# Side-chain swaps in a minibinder for a DUF5634 family protein

A glutamine stands out on one helix of the target, a DUF5634 family protein from Bacillales, as a polar side chain between an isoleucine one turn earlier and a methionine one turn later. Nearby runs a β-strand with glutamates at both ends. All structures and effects described here come from computation, and none has been measured experimentally.

Target sequence: MEFQSREEVIRDLQKQMPSIMDEFDVEEIGVYEEEGEGNHYYMGYTVRKNGHVYMINTPYVKNDKKELTQAEETWTIQEEEGESKGYRSLNEVFQKINEKTLH

Starting minibinder, 67 residues: MRLPEGGLILPPDGRDIDVIRKDMTLEEALREAEELREEARREGLERYVSSLETVIEIKRRMIRRAQ

The two are predicted to dock like this:
């Protein structure tokens, strides 16, 4: 289990933003964060693709120094109609998002 | 609806702390991050202010390197 500062997590997420935008052809992308209950924390991305907005996040836990480590190595997609969990990569996330936009 | 740890329905309290769009310049992205910081500050959301200060510093360094 490896803990990172919040700043390190932010930097890592920021580094991937241009690649995600280009590879998955999204119109707009933001780094997203939200504090959960207890020592849980959620970070990831908000993306706009084909006019729809998705939140793509993963859970972290904080230690008593407020450093973060991933609680799970999976992504959750959240949208207006609900959420789906268990995606093991951004490729899986965007495969699912693409399925939704094709229908 | 936001369900991080147990299905409590709340207004979204999560925030974007860095936003980019196609064809946005680094200077434009910095300006948007600064606006987000002031908004978070007005709402008293110090954690998000801290995160946005990190984002802003990173963008300022990127702009200096591009010059």
């Amino acid at each position: 289990m490896e803990f990172q500062s919040r700043e390190e997590v932010i930097r890592d997420l920021q580094k991937q933003m241009p690649s995600i935008m280009d590879e998955f052809d999204v119109e707009e992308i933001g780094v997203y964060e939200e504090e959960g209950e207890g020592n849980h924390y959620y970070m990831g991305y908000t993306v706009r693709k084909n006019g729809h907005v998705y939140m793509i996040n993963t859970p972290y836990v904080k230690n008593d120094k407020k450093e973060l480590t991933q609680a799970e190595e999976t992504w959750t997609i959240q949208e207006e109609e609900g959420e789906s969990k268990g995606y093991r990569s951004l490729n899986e996330v965007f495969q699912k998002i693409n399925e939704k936009t094709l229908h | 609806m936001r369900l991080p740890e147990g299905g409590l329905i709340l207004p979204p309290d999560g925030r974007d702390i860095d936003v980019i769009r196609k064809d946005m310049t680094l200077e434009e992205a910095l300006r948007e991050a600064e606006e987000l910081r002031e908004e978070a500050r007005r709402e008293g959301l110090e954690r998000y202010v801290s995160s946005l200060e990190t984002v802003i510093e990173i963008k300022r360094r990127m702009i200096r390197r591009a010059q």

The starting design has no reliable modelled position on the target. Each round alters the binder and compares it with the reference, the best design up to that point.

## Round 1: I58E

The predicted effect of I58E on binding is favorable. With glutamate at this position in its second helix, the binder takes up a defined pose, and E58 rests against target Q14. A polar side chain plausibly suits this polar part of the target helix better than isoleucine does. The variant becomes the reference.

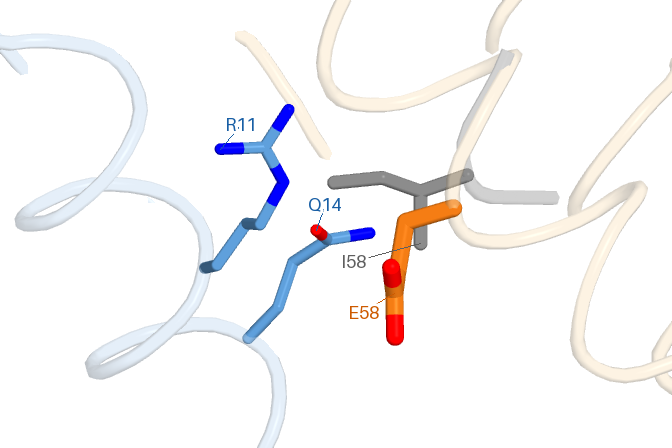
I58E near target R11 and Q14, with the old side chain in gray, the new one in orange and target residues in blue. Each close-up shows one of several predicted models, with close polar atoms joined by dashes; the text counts only contacts that most of the models share.

## Round 2: L3Y and G7Y

With L3Y and G7Y, the variant is expected to roughly match the reference. Both positions lie in a binder loop, where neither side chain at position 3 keeps a steady hold on the target. Y7 lies against target E80, which glycine only grazed, but the added contact brings no evident benefit. Neither swap is kept.

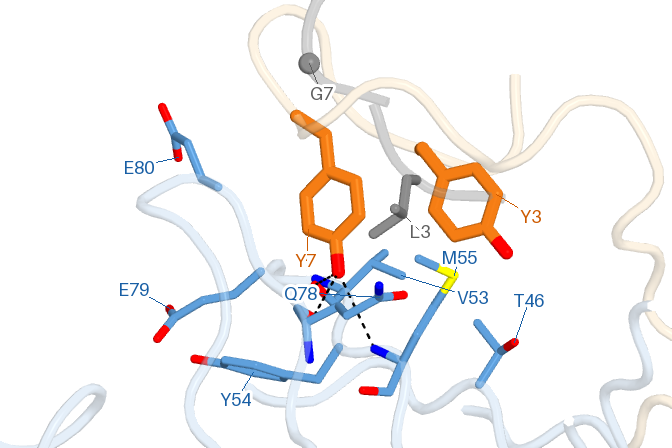
L3Y and G7Y near target T46, M55 and E80, with the old binder superimposed on the new pose.

## Round 3: S51K

As for S51K, the binder is predicted to end up binding far worse. S51, in the second helix, forms a hydrogen bond with target E33, whereas the lysine variant cannot be placed reliably. Although lysine complements glutamate in charge, it is probably too long for a site where a small hydroxyl already reaches its partner. Serine stays.

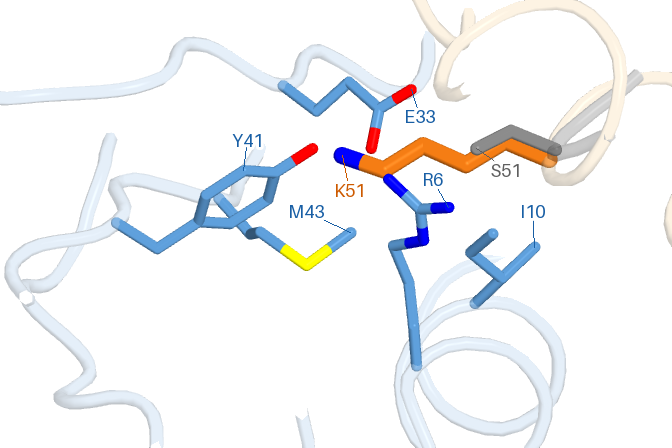
S51K near target R6, I10 and E33, with the variant superimposed on the earlier pose.

## Round 4: L8E and I20L

After L8E and I20L, computed affinity stands above that of the reference. Position 20, in the binder's strand, keeps its backbone hydrogen bond with target I29 and its packing against target M17 and M21, while its remaining packing moves from target I29 to P18. Leucine may fit this hydrophobic patch better. Loop position 8 has no lasting target contact before or after, though a contribution from it cannot be excluded. Both swaps are carried forward.

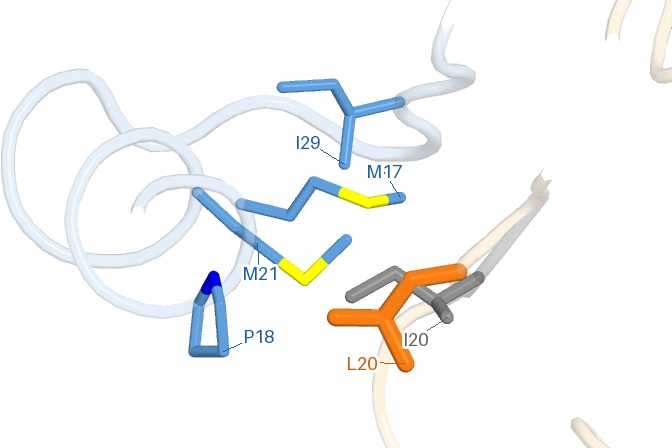
I20L among target M17, P18, M21 and I29.

## Round 5: R15K and I17Y

Combining R15K and I17Y is likely a large setback for predicted binding. In the binder's strand, R15 pairs its backbone with target E33, but K15 only brushes target V31, Y32 and E33. Y17 retains the contacts of isoleucine and adds target Y32, while binder R47 loses a backbone hydrogen bond to target R6. The bulky ring may disturb the neighboring strand pairing, although R15K could also be responsible. Both are dropped.

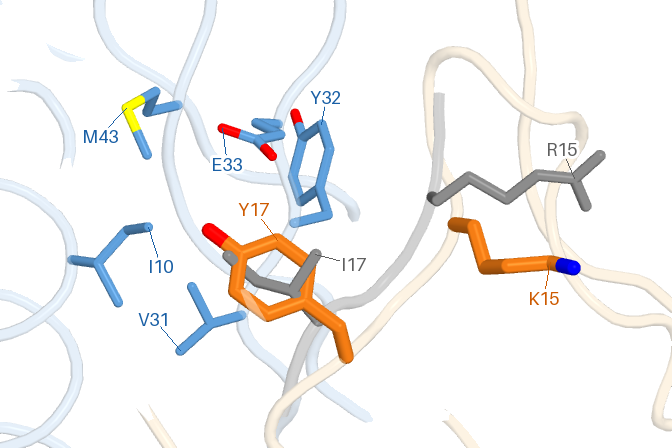
I17Y and R15K beside target I10, V31, Y32 and E33.

## Round 6: D16L and I17L

In the modelled complex, D16L with I17L is an affinity-enhancing change. Position 16 trades a hydrogen bond to target T46 for packing against target G30. L17 keeps the backbone bond to target V31 and the packing against target I10, V31 and E33, and also reaches target Y32. Binder D13 and Y48 stop packing against target E34 and E33, respectively.

Tyrosine also reached target Y32, so that contact alone is an unlikely explanation. Removing a negative charge beside an acidic strand may help, as may a better aliphatic fit. Both leucines enter the reference.

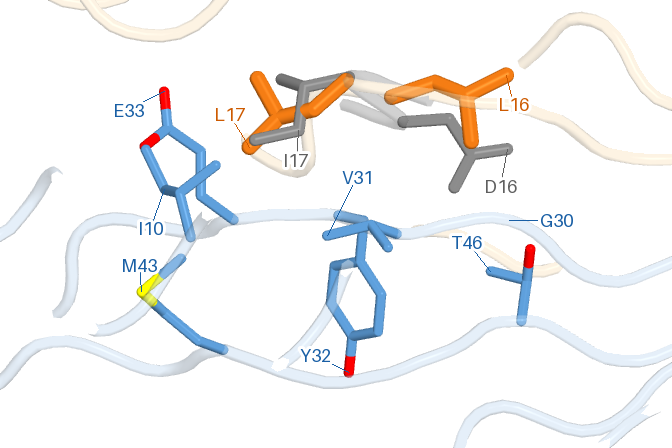
I17L and D16L with target I10, G30, V31, Y32 and T46.

## Round 7: T54L and E58A

For T54L with E58A, the computed effect on binding is strongly unfavorable. In the second helix, T54 nestles against target E7, I10 and R11, of which leucine retains only E7. A58 scarcely reaches target Q14. Binder K22 gains contacts with target D25 and E27, but these apparently cannot offset the thinner packing between the helices. The reference is unchanged.

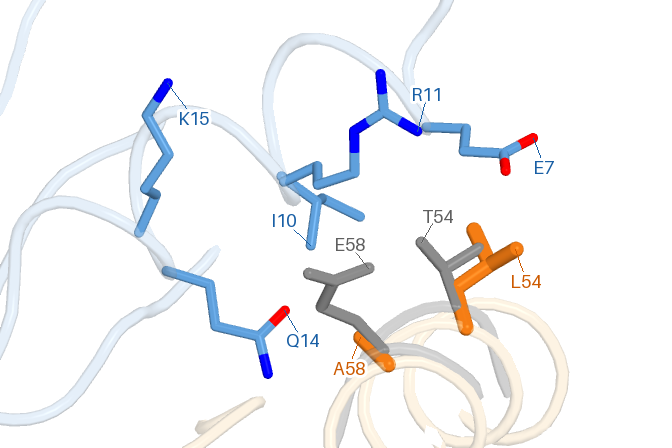
T54L and E58A facing target E7, I10, R11 and Q14.

## Round 8: D18V and K22P

If D18V and K22P go ahead, the reference is expected to remain much the better binder. Strand residue D18 hydrogen-bonds to target Q14, lies against target M17 and pairs its backbone with target V31. Loop residue K22 touches target M21 and forms a salt bridge with target D25. The variant has no dependable pose, perhaps because neither new side chain can make the polar contact of the one it replaces. Neither swap is retained.

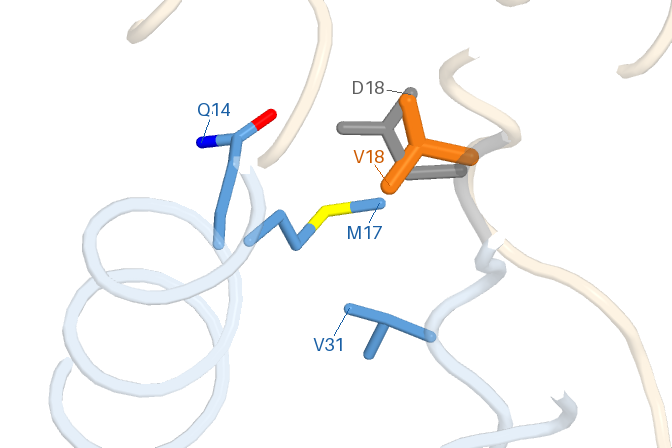
D18V beside target Q14, M17 and V31.

## Round 9: K22Y

With K22Y alone, the binder ends up binding far worse in the model. Y22 gives up target M21 and the salt bridge with target D25 for packing and a backbone hydrogen bond at target E27. Farther away, hydrogen bonds from binder D18 to target Q14 and from binder S50 to target R6 disappear, suggesting that accommodating the ring unsettles the wider interface. Lysine stays.

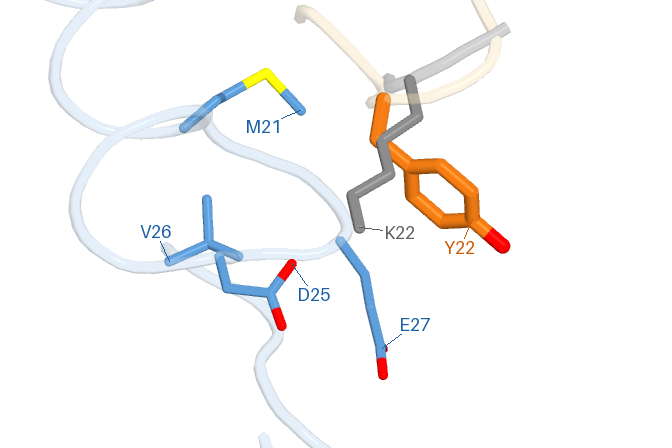
K22Y near target M21, D25, V26 and E27.

## Round 10: L17E and D18V

Predicted affinity after L17E and D18V falls far below that of the reference. No reliable pose emerges. Glutamate puts a charge where L17 meets the hydrophobic target residues I10 and V31, close to the acidic target E33, and valine cannot reproduce the side-chain hydrogen bond to target Q14. Either could explain the loss, and both are discarded.

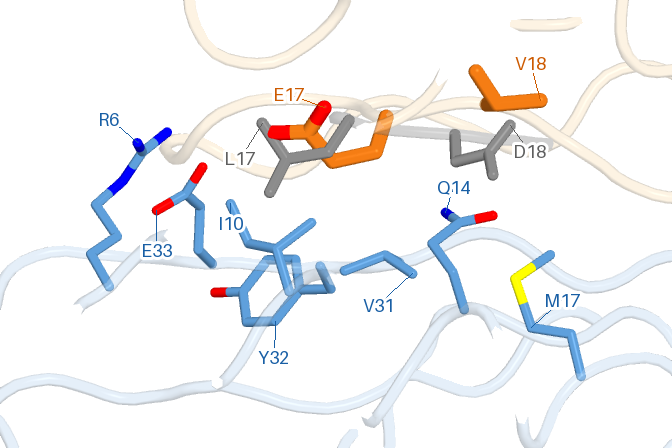
L17E and D18V with target I10, Q14, M17, V31 and E33.

## Round 11: L17G and D18N

L17G with D18N is predicted to be a major setback. Again the binder finds no well-defined position. Glycine removes the side chain that fills the space by target I10 and V31, and it probably loosens the strand. Asparagine could in principle still bond to target Q14, but its own effect cannot be separated here. The reference stands.

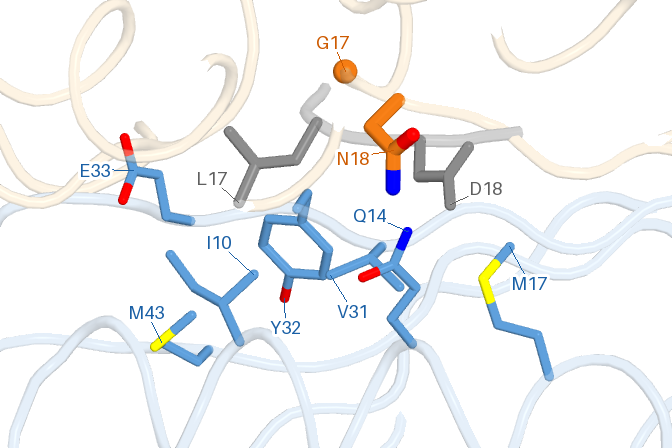
L17G and D18N near target I10, Q14, M17 and V31, with the variant overlaid on the earlier pose.

## Round 12: D18P and K22P

Together, D18P and K22P sharply reduce modelled affinity. The variant lacks a trustworthy pose. Proline has no amide hydrogen and constrains the backbone, so at position 18 it would plausibly disrupt pairing with target V31 as well as the bond to target Q14. P22 also removes the charge that pairs with target D25. Both are set aside.

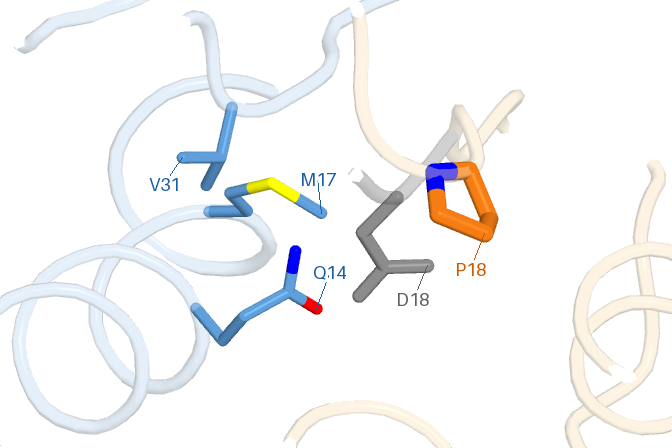
D18P beside target Q14, M17 and V31.

## Round 13: L16F and L52A

The expected effect of L16F and L52A on binding is very unfavorable. F16 lies against target Y32 and T46 instead of G30. Binder Y48 regains target E33, but binder D18 loses its hydrogen bond to target Q14. The ring may displace the strand. Position 52 has no stable target contact in either form, though alanine there could weaken the binder's own packing. Neither swap is adopted.

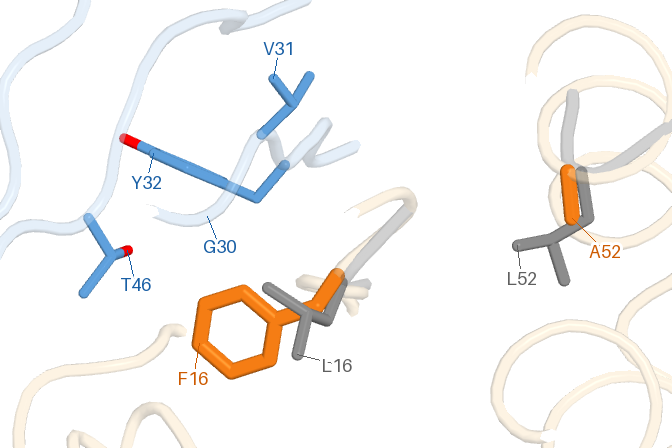
L16F and L52A, shown with target G30, V31, Y32 and T46.

## Round 14: L3I and K22I

If L3I and K22I are made, the reference is predicted to be about matched as a binder. Position 3 loses only glancing contacts with target E28 and T46. I22 exchanges target M21 and D25 for packing and a backbone bond at target E27, so the salt bridge appears dispensable. Tyrosine made the same local exchange and fared far worse, which points to its bulk or the accompanying distant losses. The reference keeps L3 and K22.

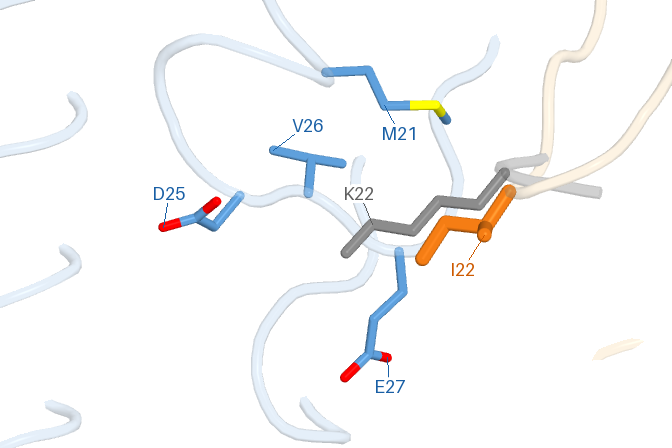
K22I near target M21, D25, V26 and E27.

## Round 15: D18S and K59D

As for D18S and K59D, the binder is computed to bind better. S18 preserves the contacts of aspartate and adds a hydrogen bond to the backbone of target V31. In the second helix, D59 hydrogen-bonds to target Q14, which lysine hardly reached, so strand and helix now both hold this glutamine through polar residues. Either new bond may underlie the gain.

Elsewhere, binder K22 adds packing with target D25 and a backbone bond to target E27, and binder E58 meets target R11. Binder R47 loses packing with target E35, while binder S50 and V55 lose hydrogen bonds to target R6 and Q14, respectively. Both swaps are kept.

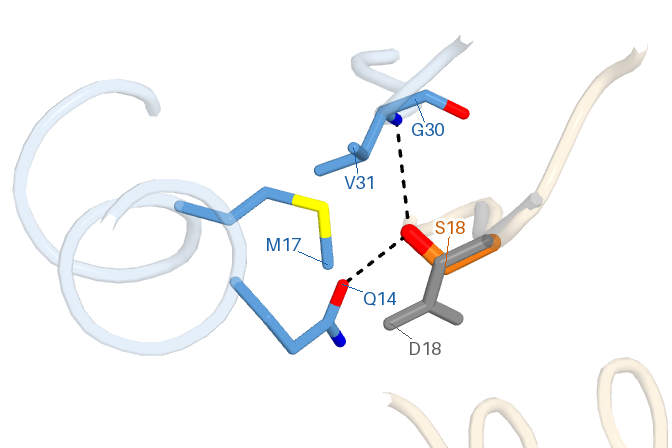
D18S with target Q14, M17, G30 and V31.

## Round 16: D13W and S50W

After D13W and S50W, expected affinity stands far below that of the reference. Loop residue W13 removes a like-charge pairing with target E34 and lies against target E34 and M55. In the helix, W50 loses serine's light touch on target R6 and E7.

The pose shifts, and binder R15 gains a salt bridge with target E33, but binder S18 loses its extra bond to target V31 and binder K22 its packing with target D25. The large rings may force a poorer overall fit. Both are rejected.

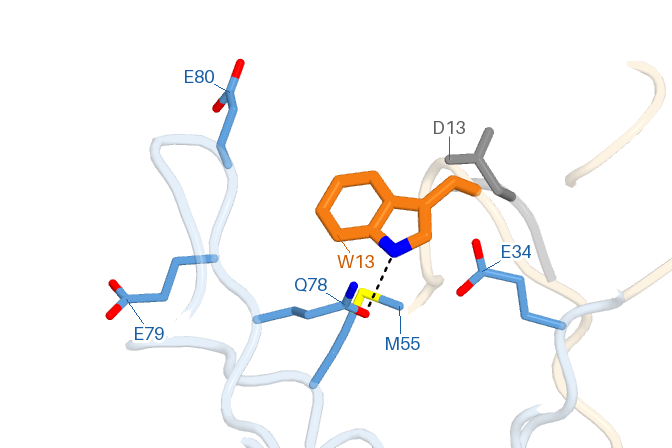
D13W near target E34, M55 and E80.

## Round 17: L20Y and T54H

L20Y with T54H is likely a severe setback for modelled binding. The variant has no convincing placement. L20 fits against target M17, P18 and M21, and T54 against target E7, I10 and R11. A rigid ring may be too large for either site, but the pair does not reveal which matters more. The reference is retained.

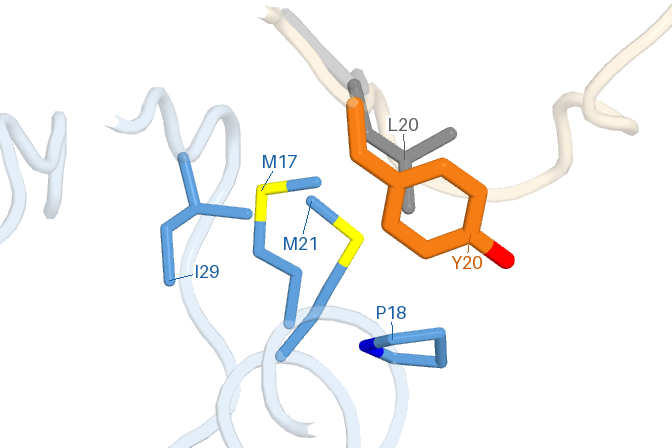
L20Y among target M17, P18, M21 and I29.

## Round 18: K22R and E58L

In the computed complex, K22R with E58L is an affinity-reducing change. R22 keeps the salt bridge with target D25 and the backbone bond to target E27, and bonds to the backbone of target V26, but loses lysine's packing. L58 touches target R11, Q14 and K15 just as glutamate does, without a negative charge to complement the two basic residues. That difference may contribute, as may binder M62 losing contact with target P18. Neither swap is carried forward.

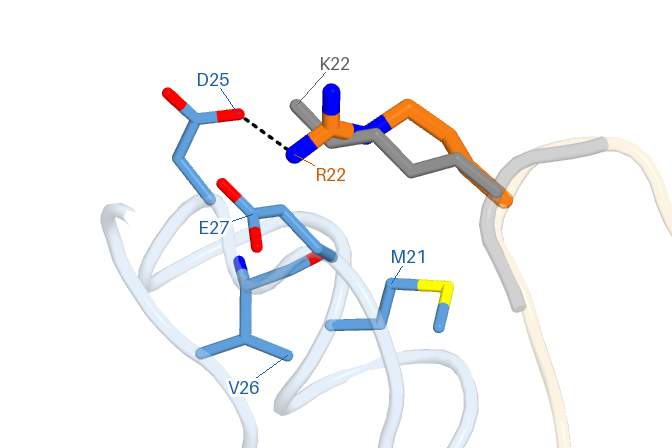
K22R near target M21, D25, V26 and E27.

## The resulting design

The best design comes from round 15 and carries L8E, D16L, I17L, D18S, I20L, I58E and K59D. It has a confidently modelled interface and is predicted to bind far better than the start.

Final sequence: MRLPEGGEILPPDGRLLSVLRKDMTLEEALREAEELREEARREGLERYVSSLETVIEEDRRMIRRAQ

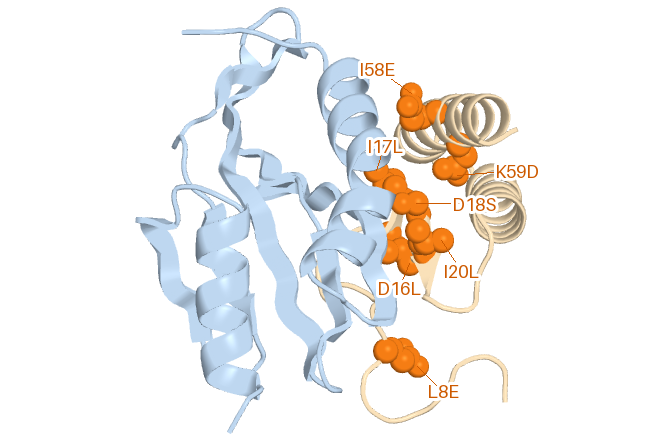
The whole final complex, with the target in pale blue, the binder in pale orange and side chains that differ from the start as orange spheres.

## What this target wants from a binder

The predictions favor a strand that pairs with the target's strand, joining the backbones of binder positions 15, 17, 18, 20 and the adjoining loop position 22 to target E33, V31, I29 and E27. The preferred side chains are leucines at 16, 17 and 20, facing target G30, the target I10/V31 patch and the target M17/P18/M21 patch, respectively. A small hydrogen-bonding residue suits position 18. Lysine suits position 22, although isoleucine appears tolerated.

On the binder's second helix, the models favor serine at 51, beside target R6 and E33, and compact threonine at 54. They also favor acidic residues at 58 and 59, which face target Q14 and, in the case of 58, the basic target residues R11 and K15.

The clearest swaps to avoid are S51K and K22Y, each tested alone. With less certainty, because they came in pairs, the predictions also disfavor aromatic rings at 16, 17, 20 and 54, glutamate or glycine at 17, valine or proline at 18, leucine at 54, alanine or leucine at 58, and tryptophans at 13 and 50. Across this interface, modest side chains that preserve the strand pairing and the polar contacts with target Q14 are expected to serve better than added bulk.